Reading an antibody interface on a four-helix bundle, one step at a time

The starting design is an antibody Fv, made of VH and VL domains, that has no reliably predicted way of sitting on its target, a four-helix bundle copper-binding protein from Sphingobacterium. All structures and binding effects here come from calculation, not measurement.

Target: MAYDELVKRCIDLCQQCETACLTCADACLNEKDIDMLRDCIKTDLECAEICGVTARILALNGDFQKDIVRLCQQLCEACAEECEKHAGHGMEHCEACAKACRACAEACKKLVA

Starting design: VH: QVQLQQSRAELARPGASVKMSCKASGYTSTNSIIQWVKQRPGQALEWIGYIDIKTGYTKNNQKFKDKATLTADKSSSTAYMQLSSLTSDDSAVYYCARYADDRLYWGQGTTLTVSS VL: DIVLTQSPAILSVTPGDSVSLSCRASQSIEFFLHWYQQRSHESPRLLITYTTTLLSGIPSRFSGNGSGTDFTLNINSVETEDFGMYFCQQNYSSNRTFGGGTKLEIK

Co-folded model of the target and the binder:
């Protein structure tokens, strides 16, 4: 896949991941016992921030785009791992977030490979 | 009410493959995850993995990544598990399970017997 | 993989006794510990999620506590329907694992 196509895919997946992470954080805050979800909420918010910034820097063809993509990969992987702990336990938003984060992390990985 | 109907018992020879099913019916839940669990006679449960029926997203136990392949048919709300390269160690009851309405619903189990 | 060690392997009691079943993790799993019951020839049944949360329809005589590496399932005044196998399960790690089980049997 050509570099330009990898960038377009990474932007798209970062934008989807940002939205999925924000949606997940909001849904976690509406659960009865948020103590179980504190780490999930924190990683969701961190991942949303880095995904948003990464998509914008890639769209600008920024000079430091590969550095931010490497960090985005790391944060997406961490977020996915935290969300996967809650998958299959009544928290569909955590499963959706984990899937989005894994897809974004893979796109980031390919871009900087 | 959520129900999980699993396919019938299977008898297979070593080296073959089998594909078993788990059909979800009843209430439309926000959780579309089906988990798969193995239990050999008189032994503990082993987690095989899960699949999201809506998206096809899977997560597998590393022990089973080359043994079990999880797939789904969204239109029929059916999860499938294919076991390959069967050995006598694969003889077990296999359960599917789905969390909904603050409960974990289980299929009735599919017994696989692998014998010469 | 995270190993869950359950003890005792077999617990023989009379109905009406109160019992505690132990599950110990090989590393911290925080509160990601779940308890299952399995009666003979039945599918498993989830009793408790996240160490302490009773699922709908589970009698209040069941309770769970613990954190980190040491967890306990308590049954106050065992009833005849409570005999069977009990398993703990963790999903702290990507490779979810079960304990070896404790058999609760009638004395």
């Amino acid at each position: 896949m050509a570099y330009d196509e990898l960038v377009k895919r990474c932007i798209d997946l970062c934008q989807q991941c940002e939205t999925a992470c924000l949606t997940c954080a909001d849904a976690c805050l509406n659960e009865k016992d948020i103590d179980m979800l504190r780490d999930c909420i924190k990683t969701d918010l961190e991942c949303a921030e880095i995904c948003g910034v990464t998509a914008r820097i890639l769209a600008l063809n920024g000079d430091f785009q590969k550095d931010i993509v490497r960090l985005c990969q790391q944060l997406c992987e961490a977020c996915a791992e935290e969300c996967e702990k809650h998958a299959g336990h009544g928290m569909e938003h955590c499963e959706a977030c984990a899937k989005a984060c894994r897809a974004c992390a893979e796109a980031c990985k390919k871009l900087v490979a | 009410q959520v129900q999980l109907q699993q396919s019938r018992a299977e008898l297979a020879r070593p080296g073959a493959s089998v594909k078993m099913s788990c059909k979800a019916s009843g209430y439309t839940s926000t959780n579309s995850i089906i988990q798969w669990v193995k239990q050999r006679p008189g032994q503990a449960l082993e987690w095989i993995g899960y699949i999201d029926i809506k998206t096809g997203y899977t997560k597998n136990n590393q022990k089973f990544k080359d043994k079990a392949t999880l797939t789904a048919d969204k239109s029929s709300s059916t999860a499938y598990m294919q076991l390959s390269s069967l050995t006598s160690d694969d003889s077990a009851v296999y359960y599917c399970a789905r969390y909904a309405d603050d409960r974990l619903y289980w299929g009735q189990g599919t017994t696989l017997t692998v014998s010469s | 993989d995270i190993v869950l060690t359950q003890s005792p392997a077999i617990l023989s009691v009379t109905p009406g006794d109160s019992v505690s079943l132990s599950c110990r993790a090989s590393q911290s799993i925080e509160f990601f510990l779940h308890w299952y019951q399995q009666r003979s020839h039945e599918s498993p049944r989830l009793l408790i999620t996240y160490t302490t949360t009773l699922l709908s329809g589970i009698p209040s005589r069941f309770s769970g506590n613990g954190s980190g590496t040491d967890f306990t399932l308590n049954i106050n005044s065992v009833e005849t329907e409570d005999f069977g196998m009990y398993f703990c399960q963790q999903n702290y790690s990507s490779n979810r694992t079960f304990g070896g089980g404790t058999k609760l049997e009638i004395k």

Numbering is sequential along each chain. Binder residues carry VH or VL, and all others belong to the target. Each step modifies the running best, initially the starting design, and is judged against it.

Step 1 is VL Tyr92Val, and its predicted effect is reduced binding. A small branched side chain replaces an aromatic ring in CDR-L3. Neither version settles into a dependable pose, so contacts cannot explain the decline.

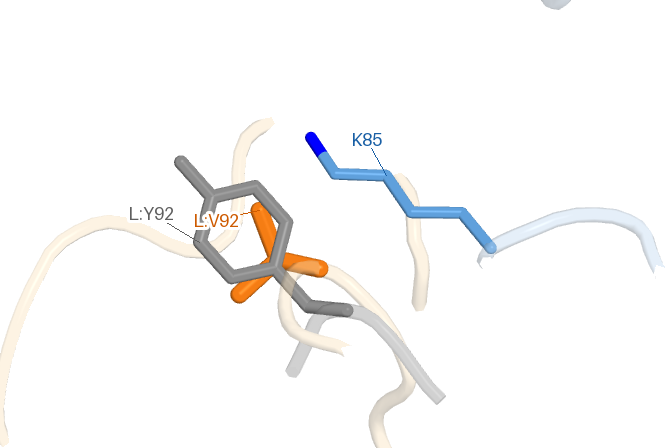
VL Tyr92Val is shown near target Lys85, with the old side chain gray, the new one orange and target residues blue. Each close-up shows one of several predicted models, with close polar atoms joined by dashes; some don't hold up in repeat predictions, and the text doesn't count them.

The short version for step 2, VL Tyr50Asp: likely worse binding. CDR-L2 trades a broad ring for a short acid, but the pose stays uncertain and the cause unclear.

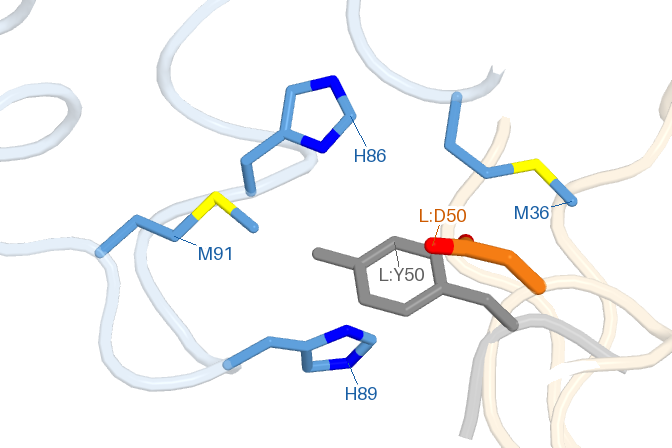
VL Tyr50Asp is shown with target Met36, His86, His89 and Met91.

For step 3, VH Tyr99Asn, the predicted call is that binding is down. A small amide replaces a CDR-H3 ring, again with no trustworthy pose to interpret. The starting design remains the running best.

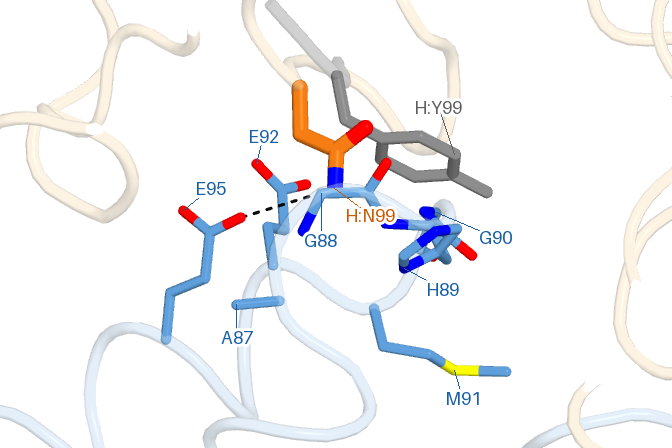
VH Tyr99Asn is shown near target Ala87 through Glu92 and Glu95, with the old binder laid onto the new pose.

The step 4 variant, VL Glu30Lys, probably binds the target better. Where no contact could be assigned before, this CDR-L1 position now forms a salt bridge with Asp39. Reversing the charge plausibly turns repulsion into attraction and helps locate the Fv. The substitution is carried forward.

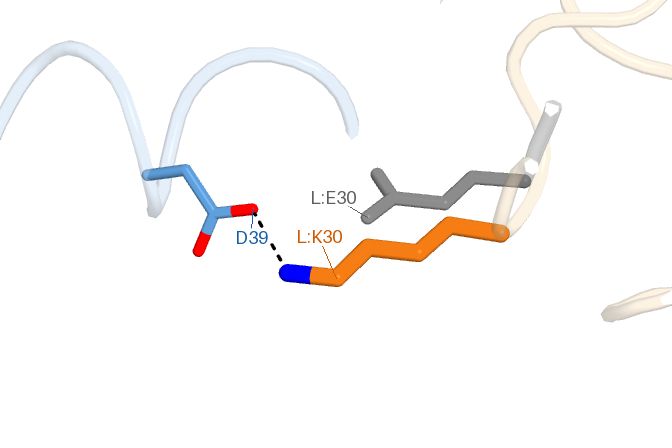
VL Glu30Lys is shown with target Asp39.

With VL Tyr50His in step 5, modelled binding appears greatly diminished. In the running best, this tyrosine rests against Met36, His86 and His89 and hydrogen-bonds to His86. With histidine, the pose becomes uncertain. Like aspartate earlier, it presumably lacks the reach and surface to span that patch.

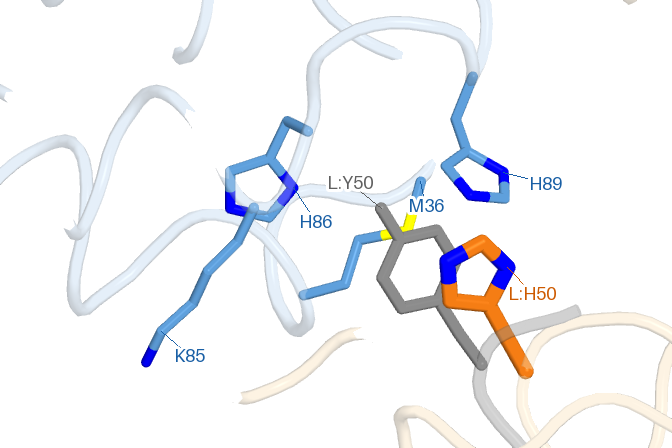
VL Tyr50His is shown with target Met36, Lys85, His86 and His89.

With VL Tyr92Leu/Arg96Gln applied in step 6, binding is predicted to fall sharply. In CDR-L3, VL Tyr92 only grazes Lys85, while VL Arg96 hydrogen-bonds to the backbone of Glu84 and Ala87. The variant has no dependable pose. Losing those bonds could matter, but the substitutions arrive together, so neither can be singled out.

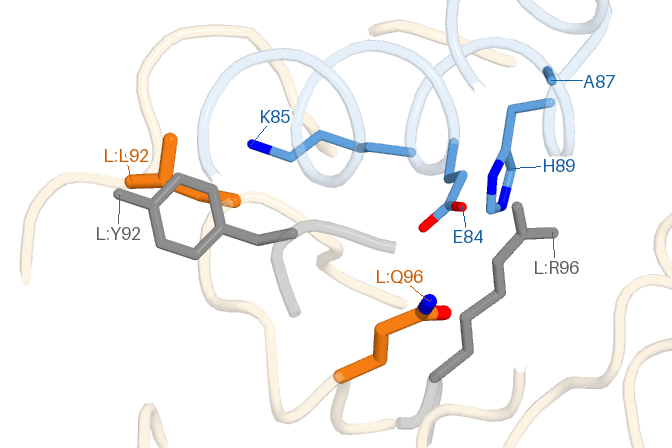
VL Tyr92Leu/Arg96Gln is shown with target Glu84, Lys85, Ala87 and His89.

Step 7 brings VH Thr30Arg/Asp52Asn, and predicted target engagement improves. In CDR-H1, the threonine's hydrogen bond to Glu92 gives way to a glancing arginine contact. In CDR-H2, the aspartate had no steady partner, whereas asparagine lies against Glu95 and hydrogen-bonds to it. VH Tyr57 also gains contact with Glu95 and Lys99. Both substitutions make the binder less negative beside target glutamates, which may help, though their shares cannot be separated. Both are kept.

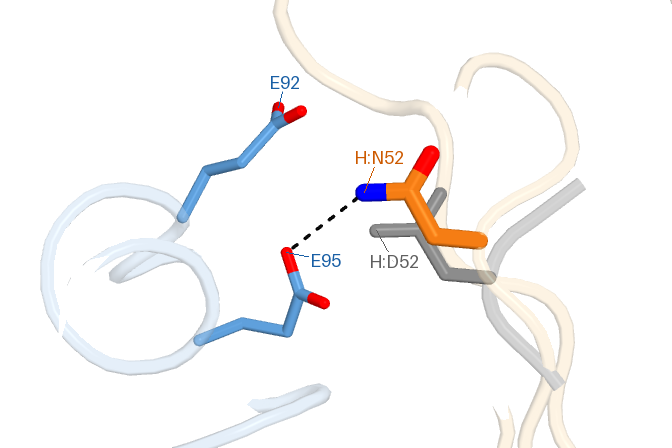
VH Asp52Asn is shown with target Glu92 and Glu95.

In short, step 8, VL Phe32Met, likely worsens binding. The CDR-L1 phenylalanine touches Lys85 and His86, while methionine keeps only Lys85, and VL Asn91 loses its hydrogen bond to His89. New VH contacts evidently do not compensate. A flat ring may support this site better than a flexible chain.

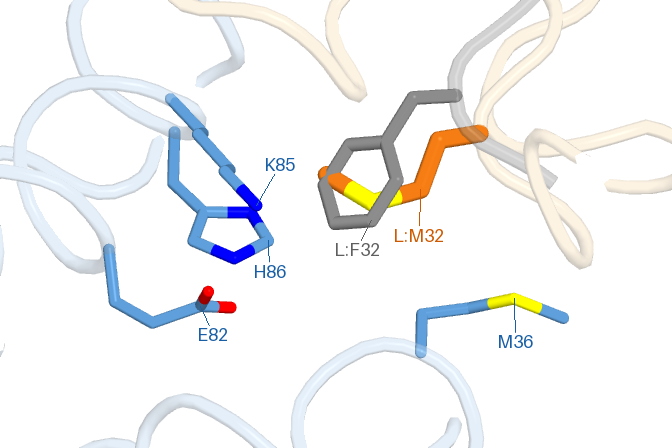
VL Phe32Met is shown with target Met36, Glu82, Lys85 and His86.

For step 9, VL Arg96Tyr, computed binding is up. Arginine bonded to the backbone of Glu84 and Ala87. Tyrosine bonds to that of Glu84, Lys85 and Gly88, and nestles against Lys85, Gly88 and His89. VH gains contacts nearby, although VL Tyr50 lets go of His86 and VL Phe32 of Lys85. Glycine leaves the backbone accessible, which probably suits a ring with a polar tip. This becomes the running best.

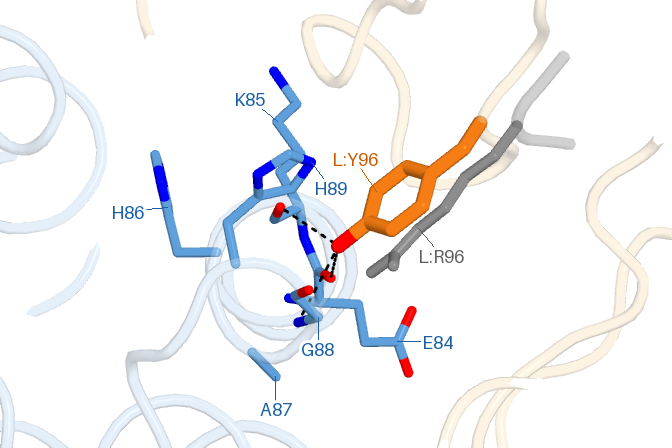
VL Arg96Tyr is shown with target Glu84 through His89.

The VH Ile33Leu variant of step 10 probably binds about equally well. Either CDR-H1 side chain leans on Ala87 and Glu95, suggesting that similar hydrophobic bulk suffices. VL Tyr50 regains its histidine contacts while VH Thr55 loses a hydrogen bond to Glu95. Isoleucine stays.

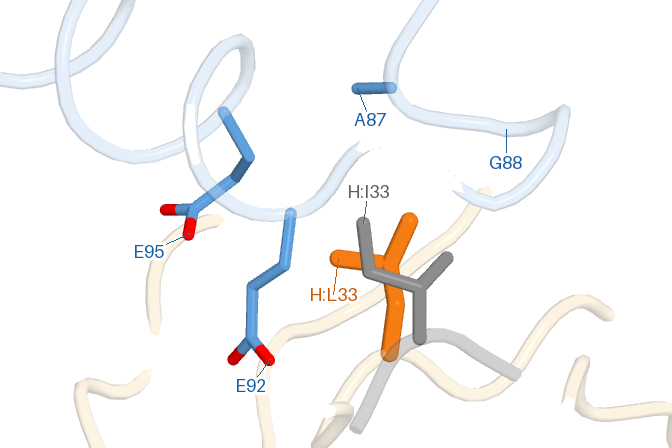
VH Ile33Leu is shown with target Ala87, Gly88, Glu92 and Glu95.

With VH Tyr50Pro in step 11, predicted binding appears diminished. This CDR-H2 tyrosine covers Ala87 and Gly88 and hydrogen-bonds to the Glu84 backbone, whereas proline makes no lasting contact. Hydrogen bonds from VH to Glu92 and Glu95 also disappear. Proline is probably too short, and may distort the binder's backbone.

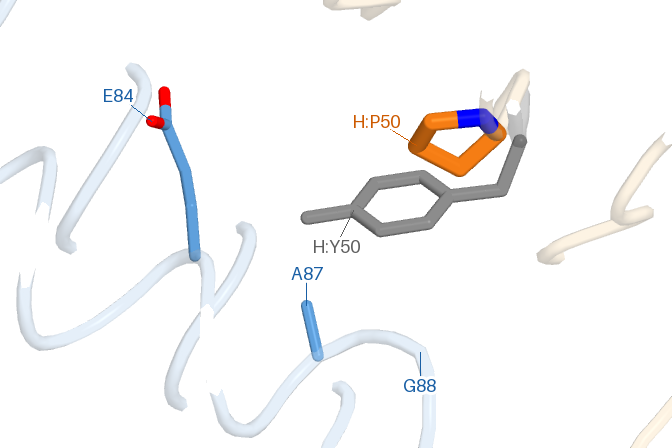
VH Tyr50Pro is shown with target Glu84, Ala87 and Gly88.

Step 12 applies VH Gln35Glu/VL Phe32Tyr, and binding is presumably reduced. The CDR-H1 glutamine fits against Gly88 and hydrogen-bonds to its backbone, but glutamate merely brushes it. The VL ring exchanges Met36 and His86 for Lys85 and a hydrogen bond to Glu82, while VH Tyr50 loses Ala87 and Gly88. Glutamate lacks glutamine's hydrogen-bond donor, a plausible cost, but either substitution could be responsible.

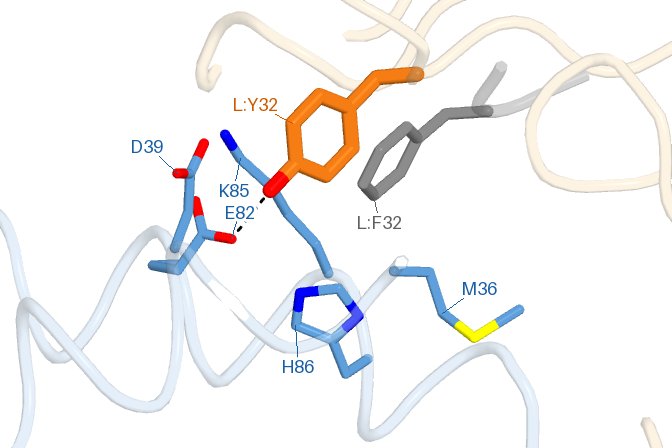
VL Phe32Tyr is shown with target Met36, Asp39, Glu82, Lys85 and His86.

The predicted effect of VL Asn91Ser, step 13, is improved engagement. Both CDR-L3 residues hydrogen-bond to the Lys85 backbone, but serine sits against Lys85 where asparagine touched His89. VL His34 now hydrogen-bonds to His89, VL Phe32 regains Lys85, and VH Tyr50 gives up Glu84 and Gly88 for Glu95. The smaller side chain may let its neighbors settle more comfortably. It is carried forward.

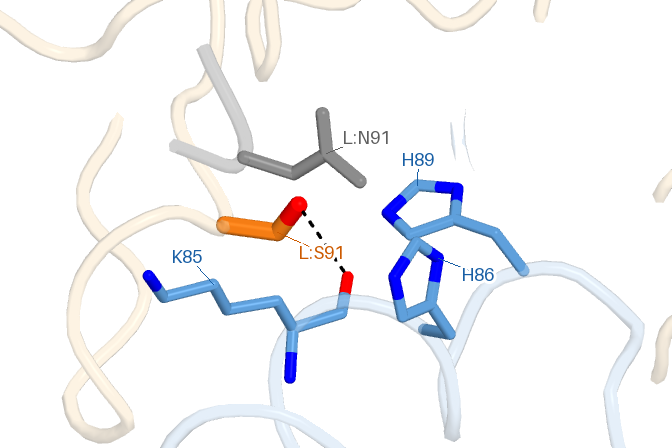
VL Asn91Ser is shown with target Lys85, His86 and His89.

The short version for step 14, VL Phe31Ser: likely worse binding. The CDR-L1 ring lies against Met36, and serine finds no steady partner. Lost hydrophobic contact probably outweighs a new hydrogen bond from the VL Ser94 backbone to Glu81.

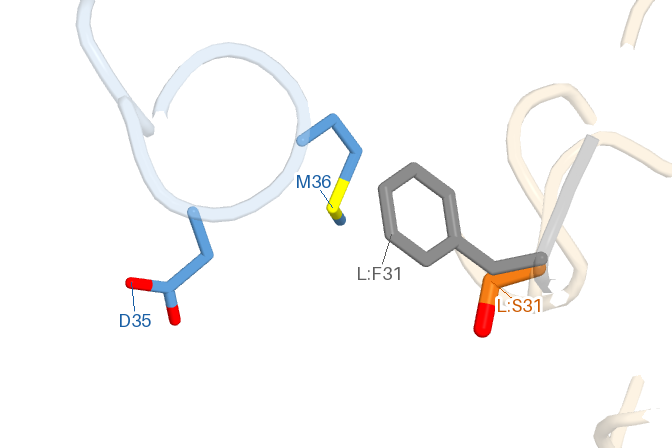
VL Phe31Ser is shown with target Asp35 and Met36.

For step 15, VL Ser94Thr, predicted binding is essentially flat. Threonine loses some packing against Glu84 but keeps this CDR-L3 position's hydrogen bond to it, so the shared hydroxyl may be what counts. Serine stays.

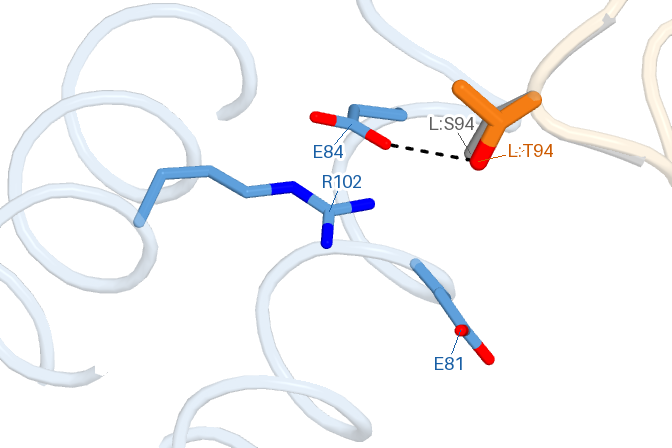
VL Ser94Thr is shown with target Glu81, Glu84 and Arg102.

The overall best is the step 13 design, carrying VH Thr30Arg/Asp52Asn and VL Glu30Lys/Asn91Ser/Arg96Tyr. It is predicted to bind far better than the start, with a confidently modelled interface.

Final design: VH: QVQLQQSRAELARPGASVKMSCKASGYTSRNSIIQWVKQRPGQALEWIGYINIKTGYTKNNQKFKDKATLTADKSSSTAYMQLSSLTSDDSAVYYCARYADDRLYWGQGTTLTVSS VL: DIVLTQSPAILSVTPGDSVSLSCRASQSIKFFLHWYQQRSHESPRLLITYTTTLLSGIPSRFSGNGSGTDFTLNINSVETEDFGMYFCQQSYSSNYTFGGGTKLEIK

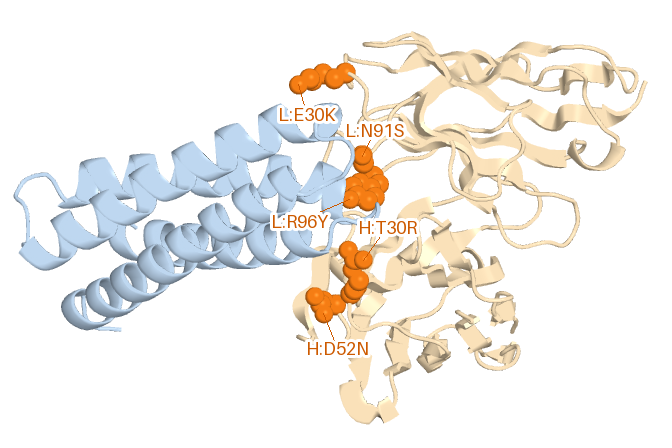
The final complex shows the target in pale blue, the binder in pale orange and side chains that differ from the start as orange spheres.

The predictions favor a binder that grips the target from Glu84 to Glu95, across a loop and its flanking helices, while reaching Met36 and Asp39. Aromatic rings carry much of this interface: VL Phe31 on Met36, VL Phe32 on Lys85 and His86, VL Tyr50 across Met36, His86 and His89, VH Tyr50 on Ala87 and Glu95, and VH Tyr99 on His89 and Gly90. The exposed target backbone suits neutral hydrogen-bond donors, namely VL Tyr96, VH Gln35 and the small VL Ser91.

Around this core, the predictions favor a positive VL Lys30 opposite Asp39 and a neutral VH Asn52 beside Glu95, though the latter was tested only alongside VH Arg30. VH position 33 accepts isoleucine or leucine, and VL position 94 serine or threonine. The predictions argue against placing acids opposite the target's acids, and against trading the interface rings, including the lightly engaged VL Tyr92, for smaller or more flexible side chains.